# Shaping a nanobody for a DUF2442 protein

An aspartate sits in a target loop, flanked by glycine, alanine and phenylalanine, where it offers a binder both its charge and its backbone. The target is a DUF2442 domain-containing protein from Caldilineaceae.

Target sequence: MLLHVTSVEVLDDFRLYVHFNNGEAGIADLMPELYGEVFEPLRNPDLFRKVYLTSRTIEWPNGADFAPEYLLSLVQNQEQVKA

Starting nanobody: QVKLEESGGGLVQAGGSLRLSCAASGRTISNFWMGWFRQTPGKERELVAAITRRGGRTHYADSVKGRFTISRDNAKSTVYLQMNSLKPEDTAVYYCAATDTYTGDDYWGPGTQVTVSS

Here is the predicted structure of the unmutated complex.
Amino acid sequence: MLLHVTSVEVLDDFRLYVHFNNGEAGIADLMPELYGEVFEPLRNPDLFRKVYLTSRTIEWPNGADFAPEYLLSLVQNQEQVKA
Amino acid sequence: QVKLEESGGGLVQAGGSLRLSCAASGRTISNFWMGWFRQTPGKERELVAAITRRGGRTHYADSVKGRFTISRDNAKSTVYLQMNSLKPEDTAVYYCAATDTYTGDDYWGPGTQVTVSS
């Protein structure tokens, strides 16, 4: 089964709470990701909060997006998970 | 309906290269999120590489970073996996996978065998 993001909630400090179709969920801190041509504009909180869910992942109006697997890796690397 | 078809697999010696292609028919791939997976007998299908629909963050399995590159050509409705510096442990059936933007439906190709001999 392909990985899909199933919900997104905007939190403070450029963080998102995301759910995946594999039952995983967690906080993705995107501050370190806001570099480069398509992601730097998201440093504007007004644009950042306009994230929306597509059929597989999240997107912003300026075209920035993430592979769901990339988002999951951020969630997993940023949480305290049992080894 | 959408049909995915992989090509470019085969037998290659260790250290060699192959380029896999995944052609989509029925619709253009600009409406799809795409990835490559692989599976060896007795193991789960594992993600190799995923590419975004737009200019976002791609993802590679740690075991292939620096050696494999995913790319897409929307005009040809094709996604590629360039595999360099192949190792015997890369031997697997490689599957192309896609998700339709409009329906959220997942599609899988039938797979192509890659065999790396030492």

Every structure and binding outcome here is computed rather than measured. Residues are numbered sequentially along each chain, without an antibody numbering scheme. Each mutant is built on the running best and compared with it.

## 1. T99V

Should T99V be avoided? Yes, predicted binding drops. The binder's Thr99, in CDR3, rests against target Arg56, but the valine mutant has no reliable pose. Valine is similar in size, so the missing hydroxyl may matter.

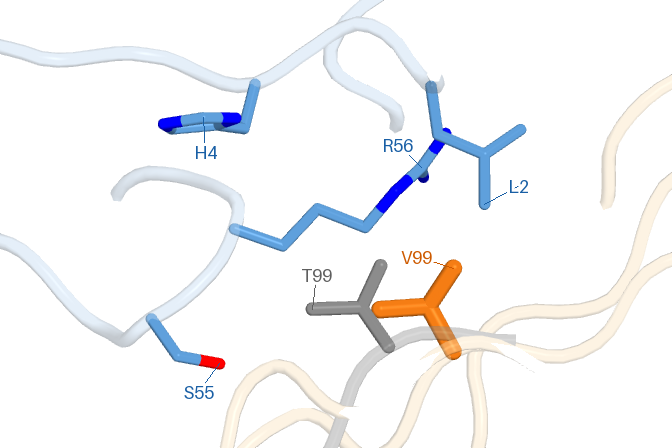
T99V near target Arg56 and Ser55, with the old side chain gray, the new one orange and target residues blue. Here and below, any dashes link polar atoms that lie close in one sampled model; the description keeps to bonds found in a majority of the models.

## 2. T52N+R53S

Is T52N+R53S worth synthesizing for tighter binding? Probably not; predicted binding looks unchanged. In CDR2, Asn52 keeps threonine's hydrogen bond to target Asp65 and adds one to its backbone, but leaves target Ala67. Ser53 trades arginine's salt bridge with target Glu59 for hydrogen bonds to Asp65. Gains and losses may cancel.

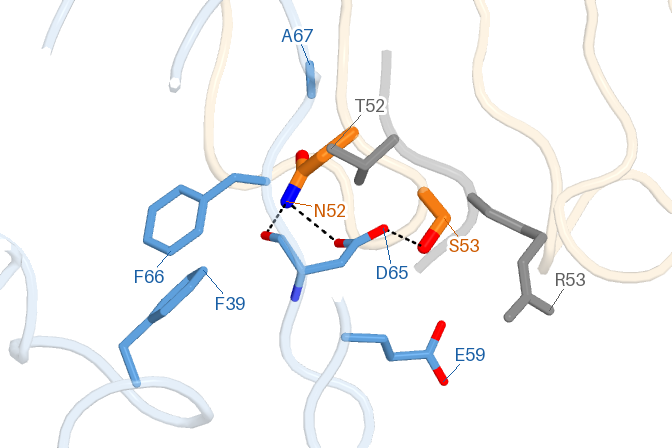
T52N+R53S beside target Glu59, Asp65 and Ala67.

## 3. R53S+G55D

Suppose someone swapped in R53S+G55D. Would that be an upgrade? No, a predicted downgrade. Binder Arg53 pairs with target Glu59, while Gly55 makes no steady contact. The mutant cannot be placed confidently. Since Ser53 is tolerated in mutant 2, suspicion falls on the new aspartate, which could repel nearby target acids or strain CDR2.

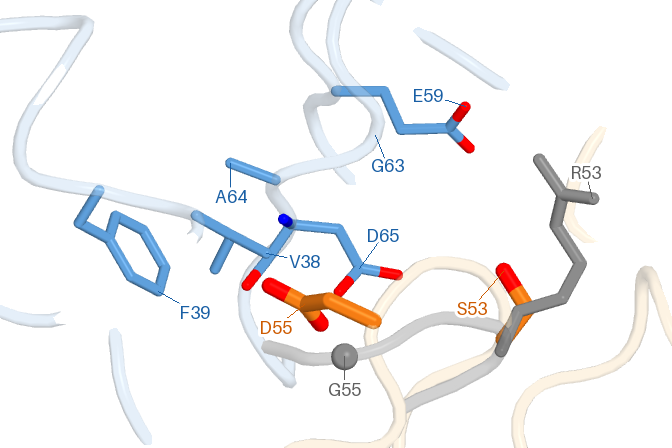
R53S+G55D overlaid on the earlier pose, near target Glu59 and Asp65.

## 4. T52K+R57F

Does T52K+R57F improve recognition of the target? No, modelled recognition worsens, and the pose is uncertain. The binder's Arg57, in CDR2, forms a salt bridge with target Glu33 and lies against Tyr35, Phe39, Phe66 and Tyr70. Phenylalanine cannot supply that charge, and lysine may be too long for Thr52's place beside target Asp65. Either could be responsible.

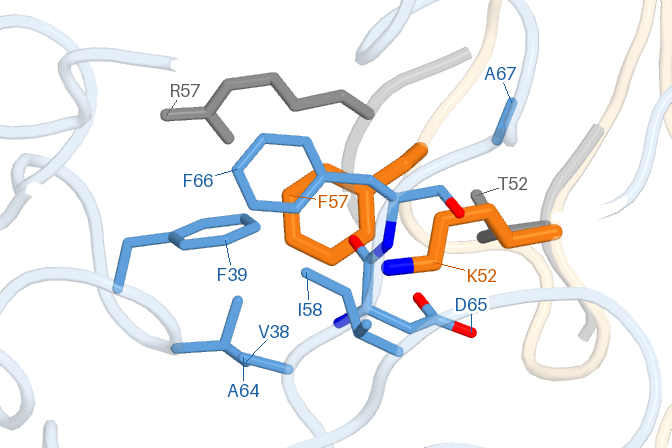
T52K+R57F overlaid on the earlier pose, near target Phe39, Asp65 and Phe66.

## 5. T99W

If we introduced T99W, should we expect improvement? No, expect a decline in binding. The small threonine against target Arg56 becomes a bulky ring, and no dependable pose emerges. With valine also unfavorable, the position seems to prefer something small and polar.

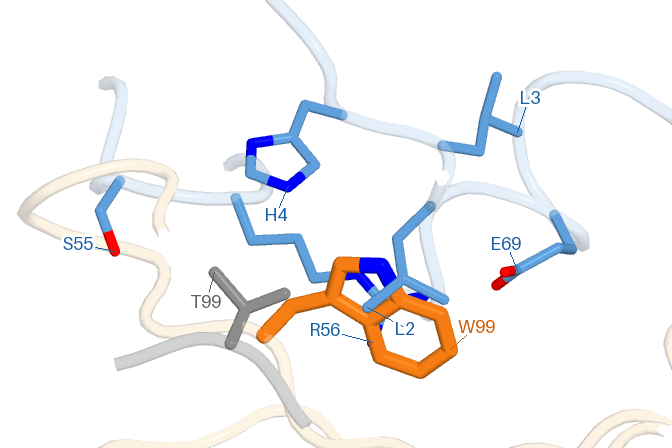
T99W overlaid on the earlier pose, near target Leu2 and Arg56.

## 6. T52S

Hypothetically, would T52S make binding worse or better? Neither, by prediction. Serine still touches target Asp65 and Phe66, but loses the hydrogen bond to Asp65 and the contact with Ala67, which binder Trp33 picks up. That hydrogen bond appears dispensable here.

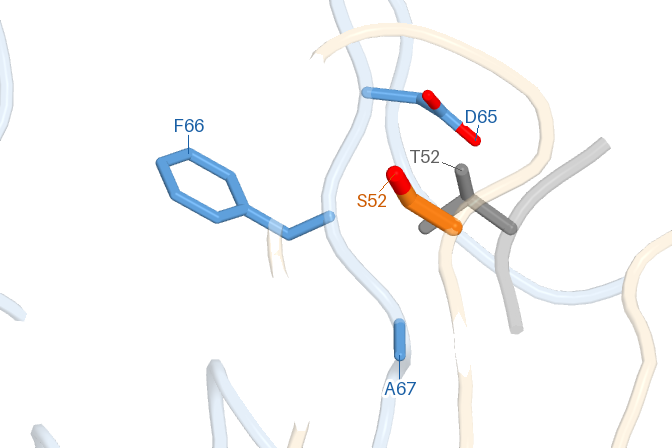
T52S beside target Asp65, Phe66 and Ala67.

## 7. R57K+A97R

Should R57K+A97R be avoided? Yes, predicted binding falls sharply, with no trustworthy pose. Lysine keeps the charge that faces target Glu33 but lacks arginine's flat, hydrogen-bonding tip. In CDR3, a long, charged arginine replaces the alanine touching the target's hydrophobic Leu2. Both are plausible causes.

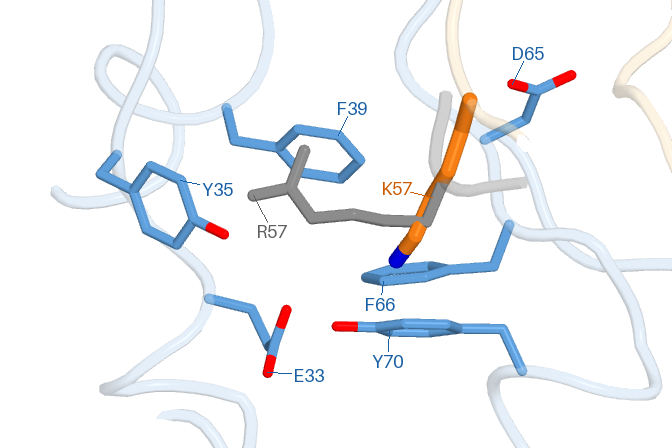
R57K overlaid on the earlier pose, among target Glu33, Tyr35, Phe39 and Tyr70.

## 8. W33Y

Is W33Y worth synthesizing? Likely so, since predicted binding improves. The binder's Trp33, in CDR1, lies against target Thr54, Arg56 and Thr57. Tyrosine keeps the last two contacts and hydrogen-bonds to Thr54 and Glu59. A ring tipped with a hydroxyl seems to suit this polar patch. This mutant becomes the running best.

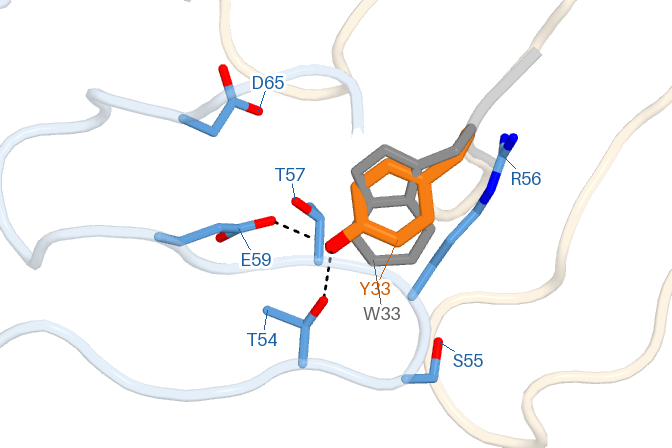
W33Y beside target Thr54, Arg56, Thr57 and Glu59.

## 9. R53Y+D106Q

Would swapping in R53Y+D106Q be an upgrade? No, a large predicted downgrade. Tyrosine cannot reproduce Arg53's salt bridge with target Glu59, and glutamine removes the charge from CDR3's Asp106, which touches target Leu2 and hydrogen-bonds to His4. Without a credible pose, the cause remains open.

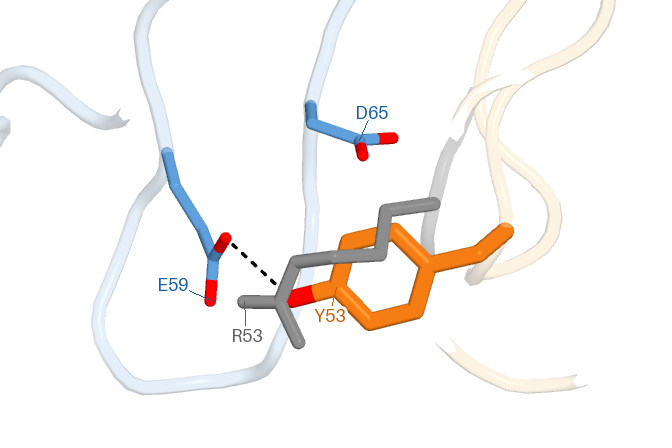
R53Y with target Glu59 and Asp65.

## 10. Y33H+T52I

Does Y33H+T52I confer better recognition? No, computed recognition is much worse, and the binder finds no convincing pose. Histidine may be too short for Tyr33's hydrogen bonds to target Thr54 and Glu59. Isoleucine, meanwhile, puts a nonpolar group where Thr52 bonds to target Asp65.

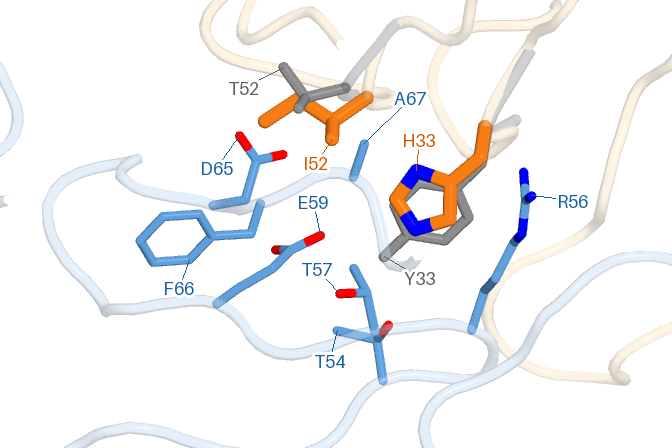
Y33H+T52I overlaid on the earlier pose, near target Thr54, Glu59 and Asp65.

## 11. Y33W+T52R

If we introduced Y33W+T52R, should the binder improve? No, expect a steep decline in binding; the pose is again unreliable. Restoring tryptophan gives up tyrosine's hydrogen bonds, but the starting design docks with it. Arginine is therefore the likelier problem, perhaps crowding the target's Asp65 loop despite its complementary charge.

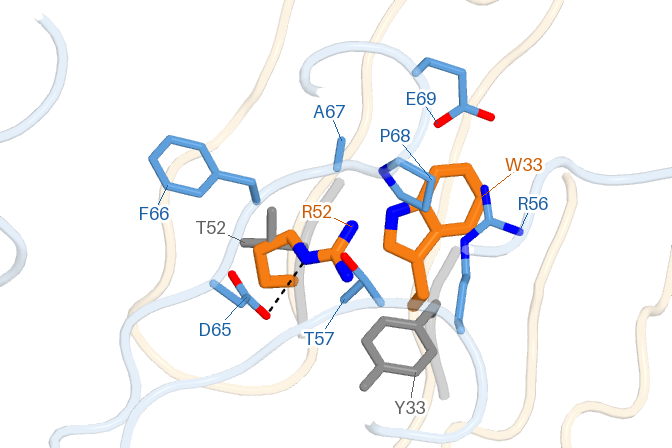
Y33W+T52R near target Arg56, Asp65 and Ala67.

## 12. A50I

Would A50I make binding worse or better? Worse, as modelled. In CDR2, Ala50 only grazes target Ala67 and Glu69. Isoleucine presses against both, and the pose shifts. Binder Tyr33 gains target Pro68 but loses Thr57 and its hydrogen bond to Thr54, while binder Arg54 loses its salt bridge with Glu59. Those losses may outweigh the added packing.

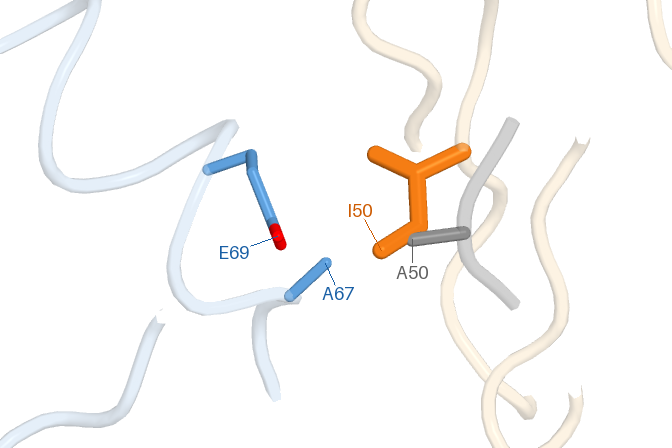
A50I beside target Ala67 and Glu69.

## 13. N31D+Y102E

Should N31D+Y102E be avoided? No, it boosts predicted binding. Before and after, position 31 in CDR1 has no steady target contact, and position 102 in CDR3 just brushes target Ser55. Binder Arg57 gains a hydrogen bond to target Tyr35, but the local contacts do not explain the improvement. Both mutations join W33Y in the running best.

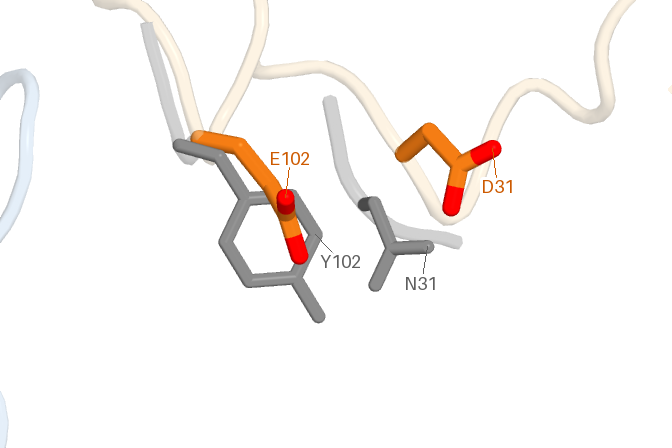
N31D+Y102E, with no target residue close enough to be drawn.

## 14. A50I+T52N

Is A50I+T52N worth synthesizing? Very likely, since predicted binding is far better. Ile50 packs against target Ala67 and Glu69, while Asn52 hydrogen-bonds to the side chain and backbone of target Asp65. The pose shifts, and binder Tyr33 exchanges its hydrogen bonds for contact with target Ala67 and Pro68. Binder Arg54 loses its bridge to Glu59, and Arg53 gains a bond to the backbone of target Gly63.

Compared with mutant 12, asparagine may secure the pose that isoleucine encourages, although N31D+Y102E is now present too. The pair is carried into the running best.

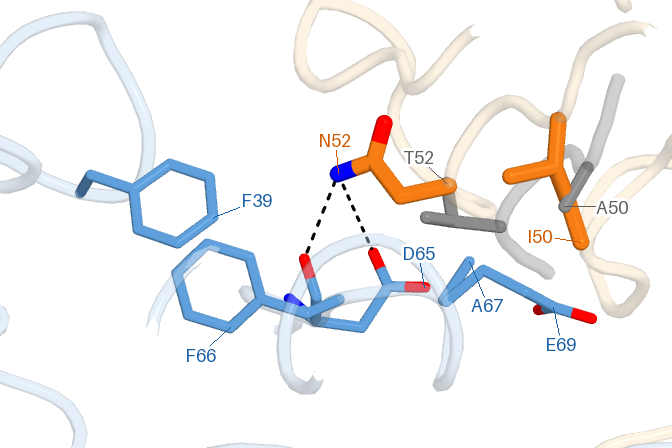
A50I+T52N beside target Asp65, Phe66, Ala67 and Glu69.

## 15. Y33M+R57F

Suppose someone swapped in Y33M+R57F. Would that be an upgrade? No, predicted binding is far weaker. Met33 keeps target Ala67 and Pro68 but loses Arg56 and Thr57. Phe57 still touches the target's aromatic cluster, yet forfeits the salt bridge with Glu33 and the bonds to the Glu33 and Tyr35 backbones. Packing alone seems insufficient, though either mutation could be at fault.

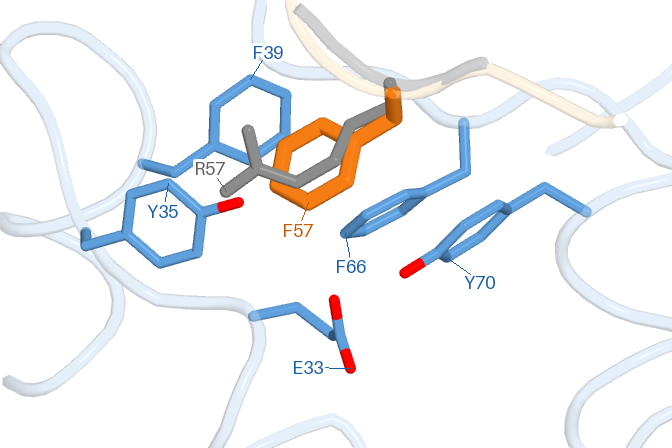
R57F among target Glu33, Tyr35, Phe39, Phe66 and Tyr70.

## 16. R57Q+G104F

Does R57Q+G104F improve recognition? No, predicted recognition deteriorates greatly, leaving no clear pose. Glutamine is shorter than arginine and has no charge to offer target Glu33. In CDR3, Gly104 bonds through its backbone to target Arg56, a close approach that phenylalanine might obstruct.

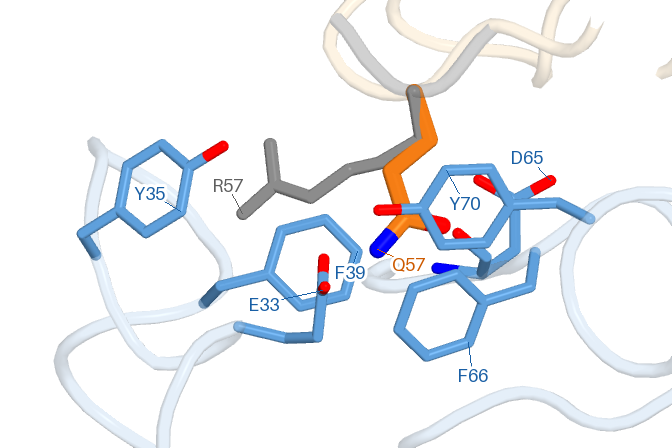
R57Q overlaid on the earlier pose, near target Glu33, Tyr35 and Phe66.

## What this target wants

The best design overall is mutant 14, carrying N31D+W33Y+A50I+T52N+Y102E. It has a confidently modelled interface and is predicted to bind far better than the starting nanobody.

Final sequence: QVKLEESGGGLVQAGGSLRLSCAASGRTISDFYMGWFRQTPGKERELVAIINRRGGRTHYADSVKGRFTISRDNAKSTVYLQMNSLKPEDTAVYYCAATDTETGDDYWGPGTQVTVSS

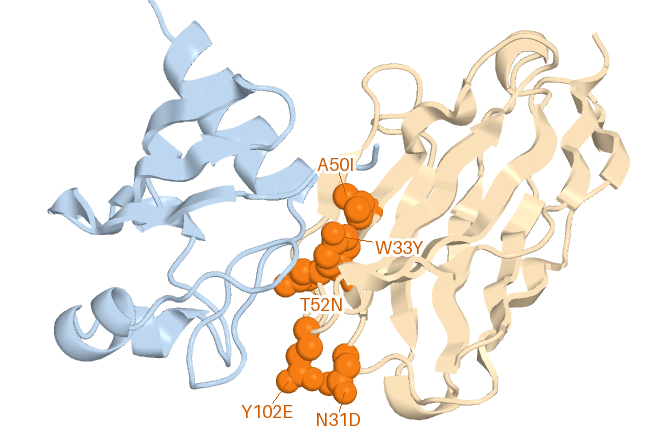
The final complex, with the target pale blue, the binder pale orange and side chains that differ from the start as orange spheres.

The predictions favor a CDR2 that combines positive charge with close packing. Binder Arg57 reaches target Glu33 across the aromatic cluster, and Arg53 pairs with target Glu59 and Asp65, though serine is tolerated there in one setting. Position 52 suits a compact polar side chain facing Asp65, with asparagine favored alongside the hydrophobic Ile50.

Elsewhere on the binder, the predictions favor tyrosine at 33, threonine at 99 against target Arg56, and the acidic pair Asp31 and Glu102, whose role is unexplained. The CDR3 backbone bonds to target residues 54 to 56, while binder Phe37, Asp106 and Trp108 cover target Leu2.

The predictions argue against valine or tryptophan at 99 and against A50I alone. They also discourage replacing Arg57 or putting long or nonpolar side chains at 52, although those warnings rest on paired mutations.